# Fitting a minibinder to a DUF169 protein, one side chain at a time

How does a small protein grip a surface that is both greasy and charged? On this DUF169 domain-containing protein from Acidobacteriota, a helical stretch sets methionine, leucine and isoleucine among glutamates and a lysine, with loops nearby offering backbone hydrogen bonds. A binder has to cover the nonpolar parts without stranding the polar ones.

Target sequence: MLSYAEFSNNLTEKLKLSHIPVGIAFLDEAPAGVKHYDKAVPSACTFWTAAERELFYATASDHYNCPIGAITQGFPIPQAVSDEAMELIGMMGKISYLEAAEASNVPTVEKKHSVVVYGPLRDFDKIHPDVVLLIATPFQAMMISEASGVASWGAGHESRVLGRPACAVIPMSMKNNNTTVSMACMGARTFAGIGNDEVLISIPARAIVKLQERLPVILDANVGMKEYYDGHKGNFTPA

Starting binder: DEDFSDSDFDEDEPENLKAFQLMMRFMRQIEAIEDPAEQKRQAERKLRAFEKRFPGEGEANHRHMLHFFLFRLGLVSP

Here is the predicted structure of the unmutated complex.
Amino acid sequence: MLSYAEFSNNLTEKLKLSHIPVGIAFLDEAPAGVKHYDKAVPSACTFWTAAERELFYATASDHYNCPIGAITQGFPIPQAVSDEAMELIGMMGKISYLEAAEASNVPTVEKKHSVVVYGPLRDFDKIHPDVVLLIATPFQAMMISEASGVASWGAGHESRVLGRPACAVIPMSMKNNNTTVSMACMGARTFAGIGNDEVLISIPARAIVKLQERLPVILDANVGMKEYYDGHKGNFTPA
Amino acid sequence: DEDFSDSDFDEDEPENLKAFQLMMRFMRQIEAIEDPAEQKRQAERKLRAFEKRFPGEGEANHRHMLHFFLFRLGLVSP
Repeated sequence: MLSYAEFSNNLTEKLKLSHIPVGIAFLDEAPAGVKHYDKAVPSACTFWTAAERELFYATASDHYNCPIGAITQGFPIPQAVSDEAMELIGMMGKISYLEAAEASNVPTVEKKHSVVVYGPLRDFDKIHPDVVLLIATPFQAMMISEASGVASWGAGHESRVLGRPACAVIPMSMKNNNTTVSMACMGARTFAGIGNDEVLISIPARAIVKLQERLPVILDANVGMKEYYDGHKGNFTPA
Repeated sequence: DEDFSDSDFDEDEPENLKAFQLMMRFMRQIEAIEDPAEQKRQAERKLRAFEKRFPGEGEANHRHMLHFFLFRLGLVSP
């Protein structure tokens, strides 16, 4: 297995990622030598943007201004914050921003923890990430999904698409034990810098080795086929 | 002044949590107004008061969320 830094560099270089891979770890206590993030964020997903630049930890209460984010991360939530979150979901449903009935099904991180470590994946060494989070184009997501073995041919699977809340991709990937793609949500596109041509990918720790081994093979095959198609492009273009 | 008082907040809480709390309070108060003209006037006034009190980047989510909610209700401009 490559180090996290080697894996991060390979992923970035081979796929030409515009966003470096981010590591996320759910821990029982603040790790020694990792600073507490000292800036108030507009949304819990803003931590993903900050994590492209530096390694830090955040507490449960650092997420309470984003109740949906606190829920998906599996933090214990004061009753008052939980009550406000349910009311907010109802209000957003009234203006057709979300489907309020889906709120009872919001996935949560089940691993017990009191803090979350965020940072560039290349900065993880003694701390092992629970997931690797990527903001990627659909082309890059195609390669990652095929290399992870999650680009299923539909046999035995429901064809549902993950979307809001974007942060749910993290607990979903941990529950699925495999790479998970989300179309994200408008909040995350705004406050985590997910461009209109980008999607969100969560790679749980258990999926790293398989992805690491298969990605070069998948890329080589697809590059070869693309070169074939490009060399015959005139034959495919309709009138 | 009559929209809120700074003593309504726990001074130890971060500004972004205070913004979430005030947004929820304003949304509830505005929804409860039955007179459409009064509702619109209060929506515009409360949005400006919110924007003045919480102009920072850390409060931007709830500043924009309040604005959008009121816009979708037909109470303020885009």

The 78-residue minibinder met the site mainly with helices 1 and 3. Each step mutated the parent, meaning the best design so far, and was compared with it. All structures and binding effects here were computed, and none was measured.

## Step 1: M27S

Met27, in binder helix 1, lay against target Met91. Replacing it with serine was predicted to weaken binding greatly, and the parent stayed. The variant had no reliable placement on the target. Serine is probably too short and polar to cover a methionine.

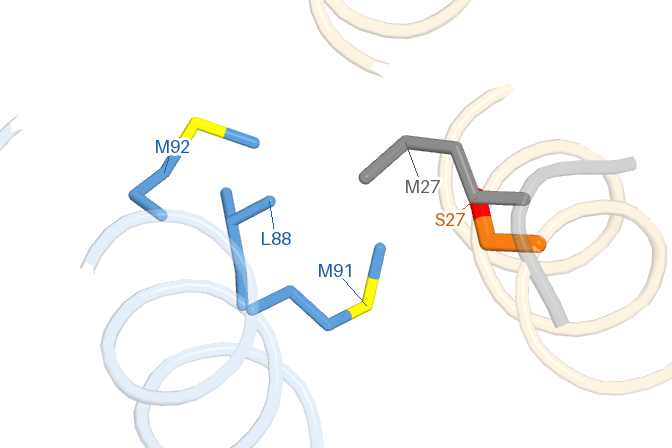
M27S near target Leu88, Met91 and Met92, with the old side chain gray, the new one orange and target residues blue. The close-ups each come from a single predicted structure, whose polar contacts are dashed; the description keeps to bonds found in a majority of the models.

## Step 2: L17I and L73E

Leu17 in helix 1 touched target Tyr64, and Leu73 in helix 3 touched target Ile95. The calculation disfavored the pair. Ile17 kept Tyr64 and added Val81, but Glu73 only grazed Ile95, and binder Arg28 lost its salt bridge to target Glu84. A carboxylate may be a poor neighbor for Ile95, though neither mutation was tested alone.

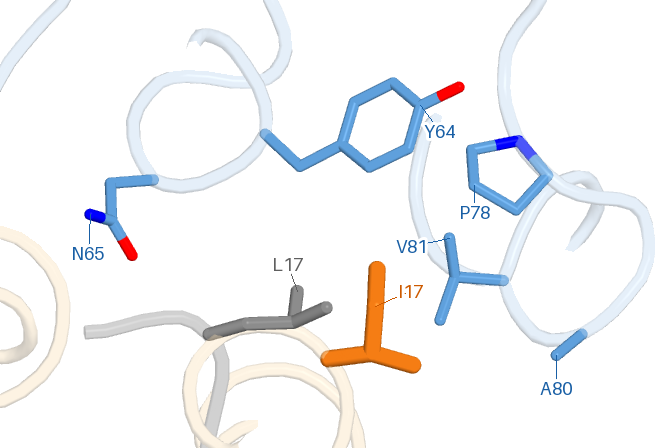
L17I with target Tyr64, Pro78 and Val81.

## Step 3: D10P and F68Y

Asp10 sat in a binder loop without a lasting target contact, while Phe68 in helix 3 rested on target Ile95. Together, the mutations were predicted to be beneficial, and this design became the parent.

Pro10 also stayed clear of the target, and Tyr68 still rested on Ile95, so the contacts do not explain the gain. Proline can stiffen a loop, and tyrosine gives a ring a polar edge; either might have helped.

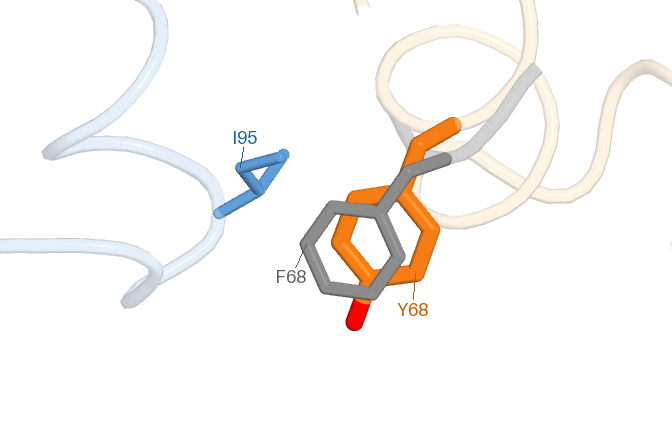
F68Y beside target Ile95.

## Step 4: N61F

Asn61 in helix 3 hydrogen-bonded to the backbone of target Pro42 and nestled against Pro42 and Phe191. Phenylalanine here was predicted to be strongly deleterious. The ring touched both residues but could not make the hydrogen bond, and helix 1 lost contacts with target Tyr64 and Leu88. This spot seems to suit a small amide better than a bulky ring.

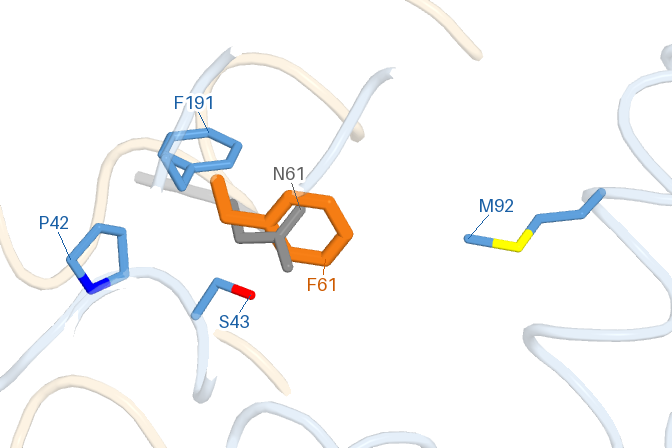
N61F with target Pro42, Ser43 and Phe191.

## Step 5: G58T

Gly58 in helix 3 used its backbone to hydrogen-bond with target Asn65. The threonine variant was predicted to bind far more weakly. Thr58 preserved that bond and touched target Ala40, but binder Asn61 lost its bond to the Pro42 backbone. A branched side chain may prevent the close approach that glycine allows.

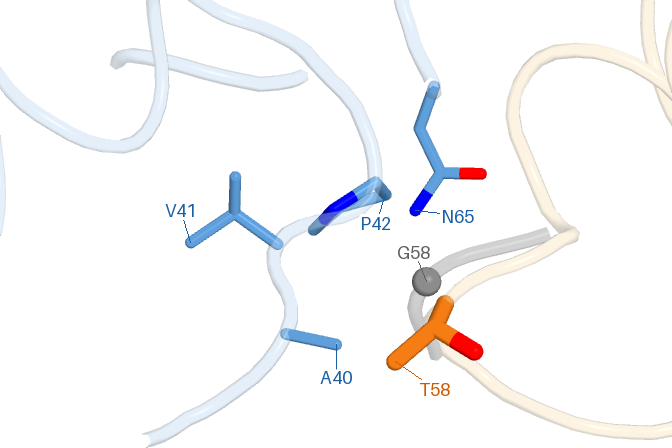
G58T among target Ala40, Val41, Pro42 and Asn65.

## Step 6: L17F and N61I

In the parent, Leu17 contacted target Tyr64 and Val81, and Asn61 held its hydrogen bond to target Pro42. The double mutation was predicted to diminish binding sharply, leaving no trustworthy model of the complex. Like phenylalanine, isoleucine at 61 lacks a side-chain hydrogen-bond donor, although the larger residue at 17 could also have contributed.

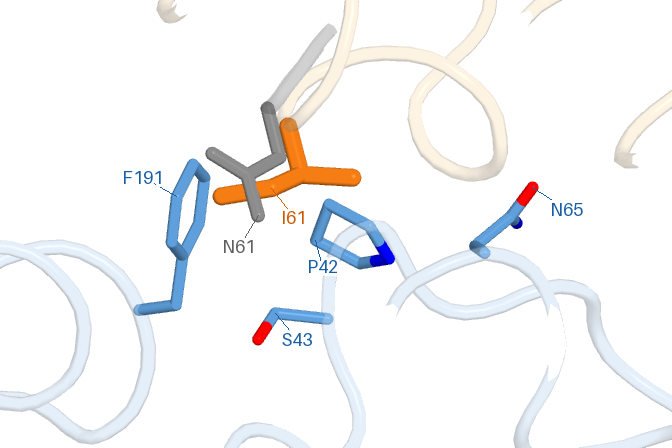
N61I near target Pro42, Asn65 and Phe191.

## Step 7: R28Y

Arg28 in helix 1 formed salt bridges with target Glu84 and Glu87. Tyrosine was disfavored by the calculation. It hydrogen-bonded to Glu87 and leaned on Met91, while binder Met24 lost touch with Met91. A neutral hydroxyl was apparently a poor substitute for a positive charge beside two carboxylates.

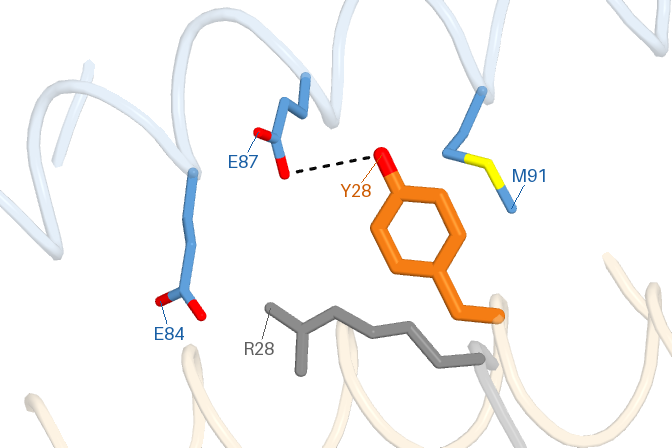
R28Y facing target Glu84, Glu87 and Met91.

## Step 8: R28F

The same arginine, bridging the two target glutamates, became phenylalanine. This was predicted to weaken binding. Phe28 lay against target Glu87 and Met91, and binder Met24 again lost Met91. With either ring, added nonpolar contact did not appear to repay the missing salt bridges.

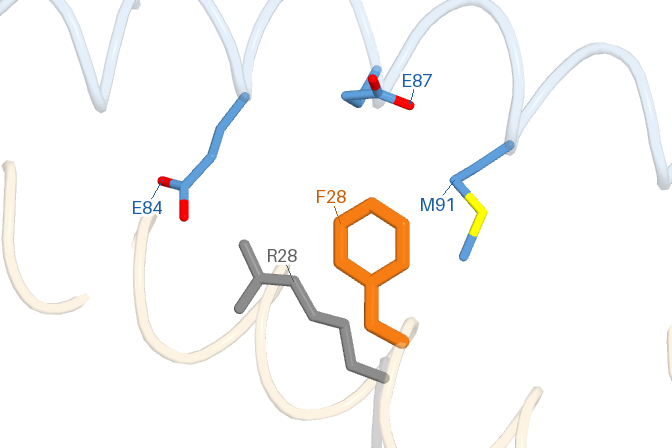
R28F facing target Glu84, Glu87 and Met91.

## Step 9: E31F

Glu31 in helix 1 formed a salt bridge with target Lys94. With phenylalanine there, the design was predicted to bind more weakly. The ring settled against target Met91 and Lys94, but it probably cost the lysine a useful countercharge.

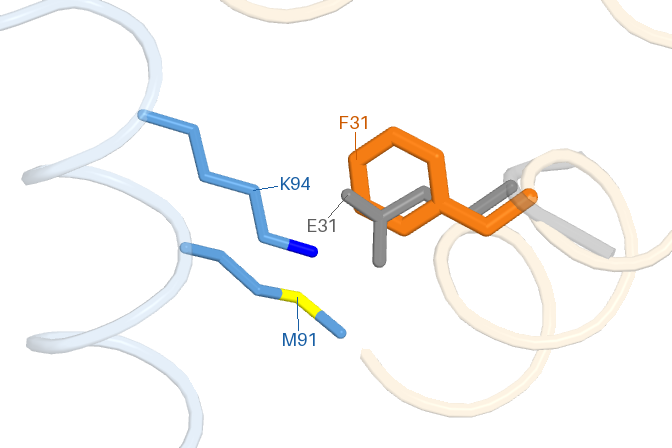
E31F beside target Met91 and Lys94.

## Step 10: E31H

Histidine next replaced Glu31, the partner of target Lys94. The calculation disfavored it heavily. His31 touched Met91 and Lys94 without a salt bridge, again suggesting that the negative charge matters. Binder Met24 also lost target Met91, and binder Asn61 lost Pro42 entirely. That wider disturbance may explain why histidine fared worse than phenylalanine.

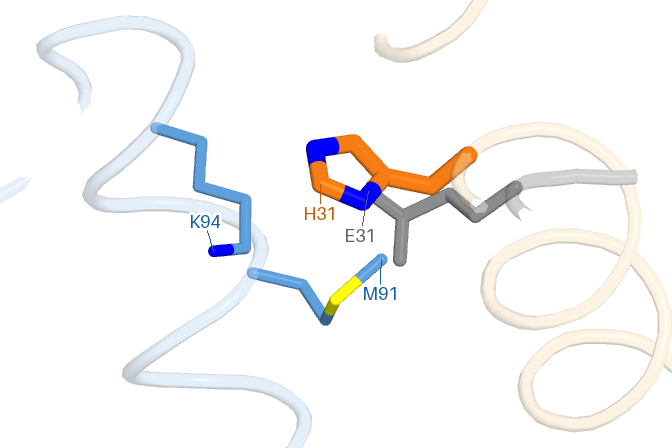
E31H beside target Met91 and Lys94.

## Step 11: Q21R

Gln21 in helix 1 only brushed target Glu84. Arginine was predicted to boost binding, and the variant became the parent, retaining Pro10 and Tyr68.

Arg21 formed a salt bridge with Glu84 and lay along both that residue and Val81, although binder Phe69 lost contact with target Met92. Arginine likely suits this spot because its long stem can cover nonpolar surface while its tip meets an acid.

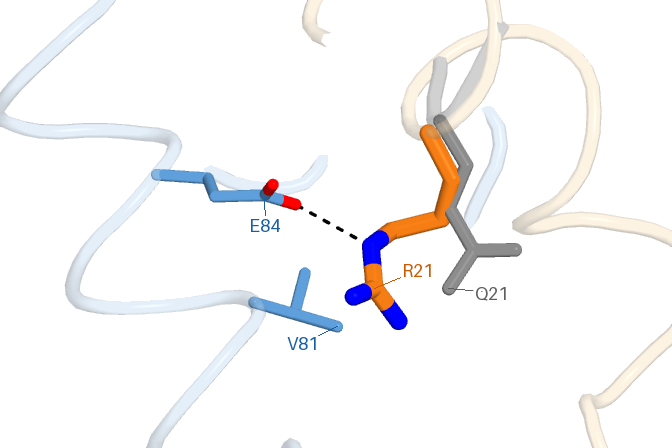
Q21R with target Val81 and Glu84.

## Step 12: R21F and M23F

Arg21 contacted target Val81 and paired with Glu84, while nearby binder Met23 touched target Leu88. Making both phenylalanine was predicted to be highly deleterious. Phe21 lay against Ala80, Val81 and Glu84, Phe23 kept Leu88, and contacts around the start of helix 1 rearranged. The lost salt bridge is a plausible cause, but bulk at 23 cannot be excluded.

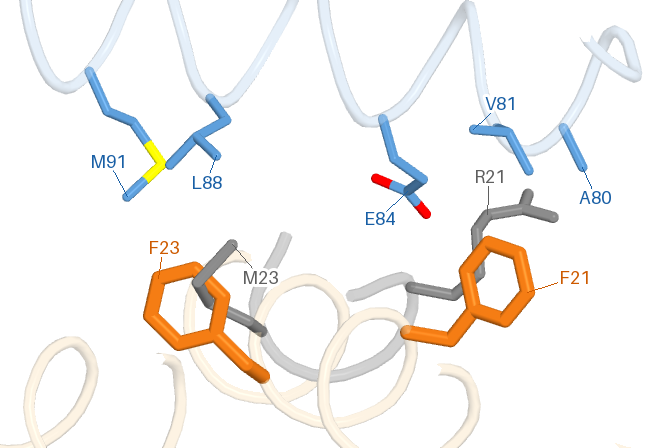
R21F and M23F with target Ala80, Val81, Glu84 and Leu88.

## Step 13: F20V and M65Q

Phe20 in helix 1 spanned target Pro67, Val81, Glu84 and Ala85, and Met65 in helix 3 covered target Leu88 and Met92. The pair was predicted to weaken binding substantially. Val20 reached only Pro67 and Glu84, and Gln65 only Leu88. Shrinking one side chain and making the other polar probably left nonpolar surface poorly covered, though their effects cannot be separated.

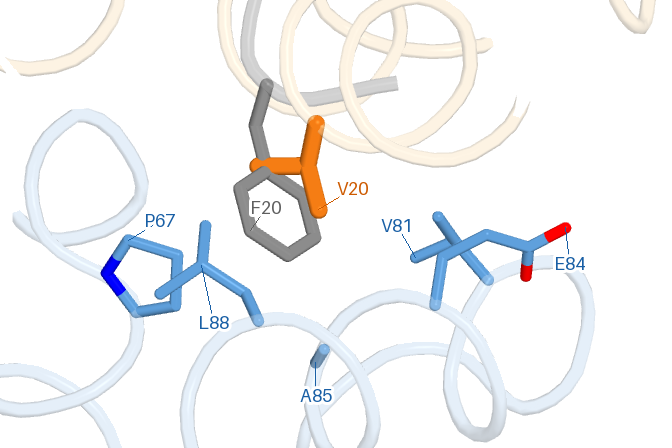
F20V with target Pro67, Val81, Glu84 and Ala85.

## Step 14: E57Y

Glu57 in helix 3 made only a glancing contact with target Pro42. Tyrosine was strongly disfavored, and the calculation could not place the binder with confidence. So faint an original contact does not account for so large an effect.

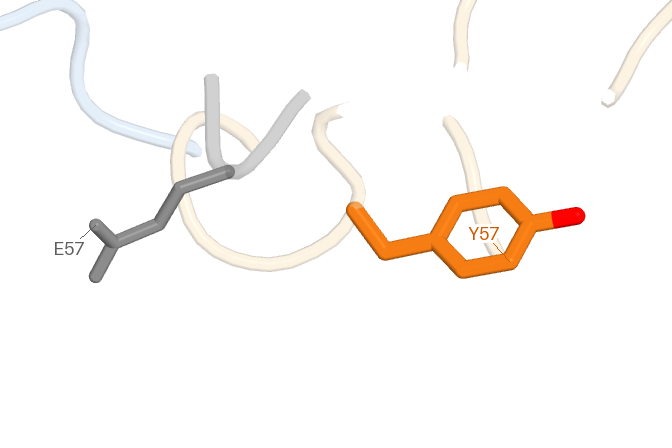
E57Y laid onto the parent's pose, with no target residue close enough to draw.

## Step 15: Y68D

Tyr68 rested on target Ile95. The aspartate variant was predicted to bind much more weakly. Asp68 left Ile95 to touch and hydrogen-bond with target Tyr97, and binder Asn61 traded its backbone bond to Pro42 for one to Asn65. Since phenylalanine and tyrosine both covered Ile95, a ring probably serves better here than a short, charged group.

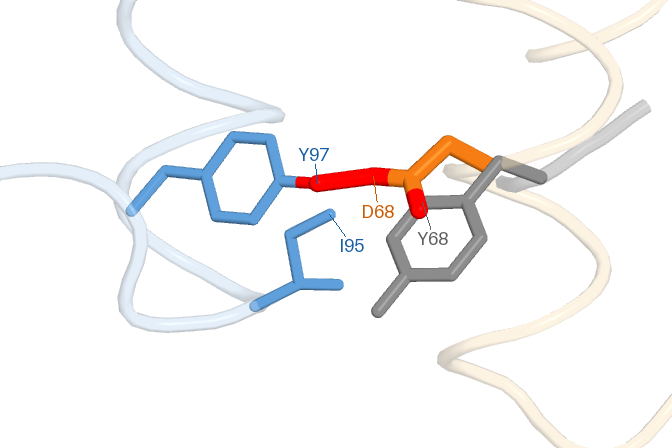
Y68D near target Ile95 and Tyr97.

## Step 16: N16L and F20L

Asn16 in helix 1 hydrogen-bonded to the backbone of target Ser61, and Phe20 filled the patch around target Pro67 and Val81. Two leucines were predicted to diminish binding. Leu16 touched target Tyr64 and Asn65 but gave up the hydrogen bond, while Leu20 kept the ring's neighbors and added Leu88. The missing bond or a poorer fit at 20 could have outweighed the new contacts.

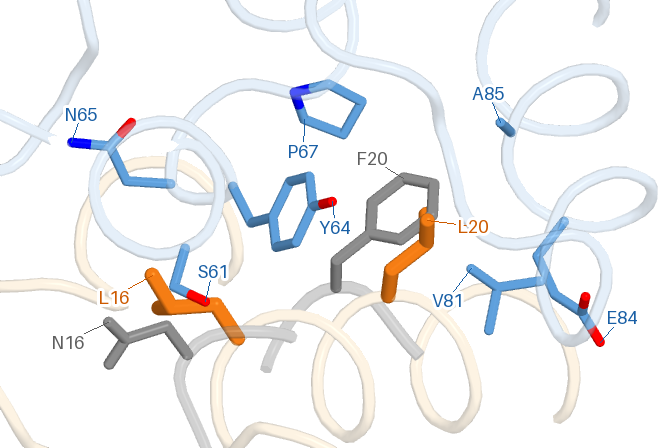
N16L and F20L with target Ser61, Tyr64, Asn65, Pro67 and Val81.

## Step 17: M24K

Met24 in helix 1 sat among target Glu84, Glu87, Leu88 and Met91. Lysine was predicted to be severely deleterious, and no dependable bound arrangement emerged. Despite the nearby acids, this position probably faces Leu88 and Met91 too closely to accommodate a charge.

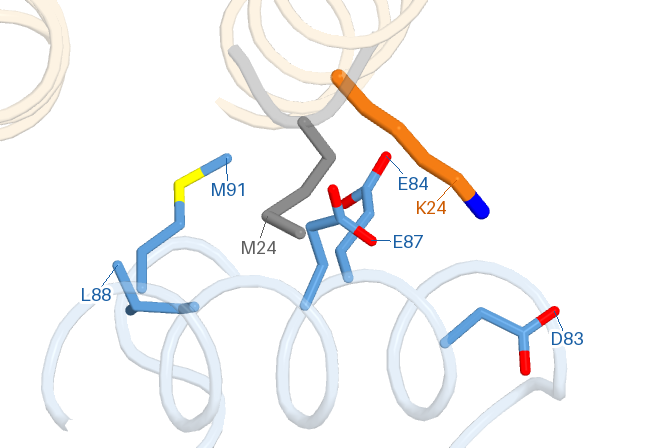
M24K among target Glu84, Glu87, Leu88 and Met91.

## Step 18: M23A and H62S

Met23 touched target Leu88, and His62 in helix 3 lay against target Asn65 and hydrogen-bonded to its backbone. The calculation disfavored this pair by a wide margin. Neither Ala23 nor Ser62 kept a persistent target contact. Both were presumably too short, though their shares of the loss are unknown.

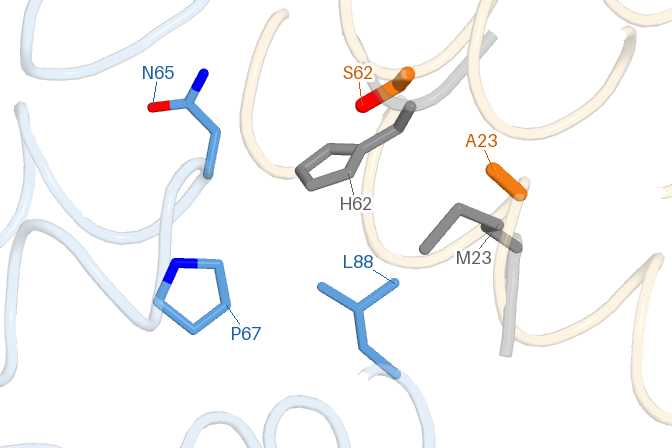
M23A and H62S with target Asn65, Pro67 and Leu88.

## The resulting design

The best design came from step 11 and carried D10P, Q21R and F68Y. It was predicted to bind far more tightly than the start, with a confidently modelled interface.

Final binder: DEDFSDSDFPEDEPENLKAFRLMMRFMRQIEAIEDPAEQKRQAERKLRAFEKRFPGEGEANHRHMLHYFLFRLGLVSP

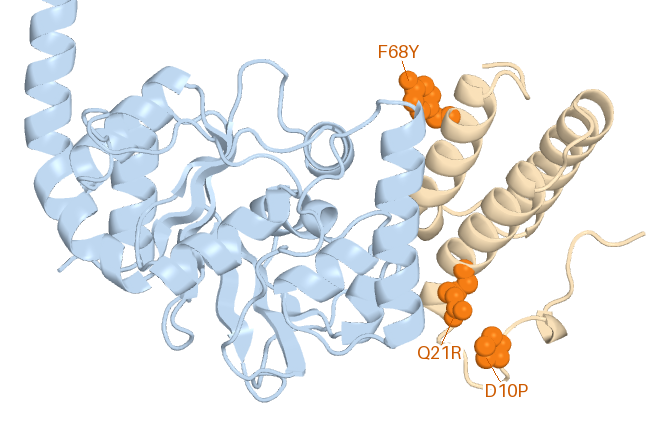
The final complex, with the target pale blue, the binder pale orange and side chains that differ from the start as orange spheres.

## What this target wants

The predictions favor nonpolar cover for target Leu88, Met91 and Ile95, supplied by methionines at binder positions 24 and 27 and an aromatic ring at 68. Binder Phe20, Met23 and Met65 extend that cover, though they were changed only in pairs, and the untested Phe69 and Arg72 also meet Ile95.

Around this center, the calculations favor complementary charges: arginines at binder positions 21 and 28 for target Glu84 and Glu87, and glutamate at 31 for target Lys94. Against the target's loops, they favor glycine at 58 and asparagine at 61, which bonds to the Pro42 backbone. Binder Asn16 and His62 add backbone bonds, with less direct evidence of their worth.

The predictions argue against putting charged or small polar residues in the nonpolar center, trading salt bridges for rings, and adding bulk at binder positions 57, 58 or 61.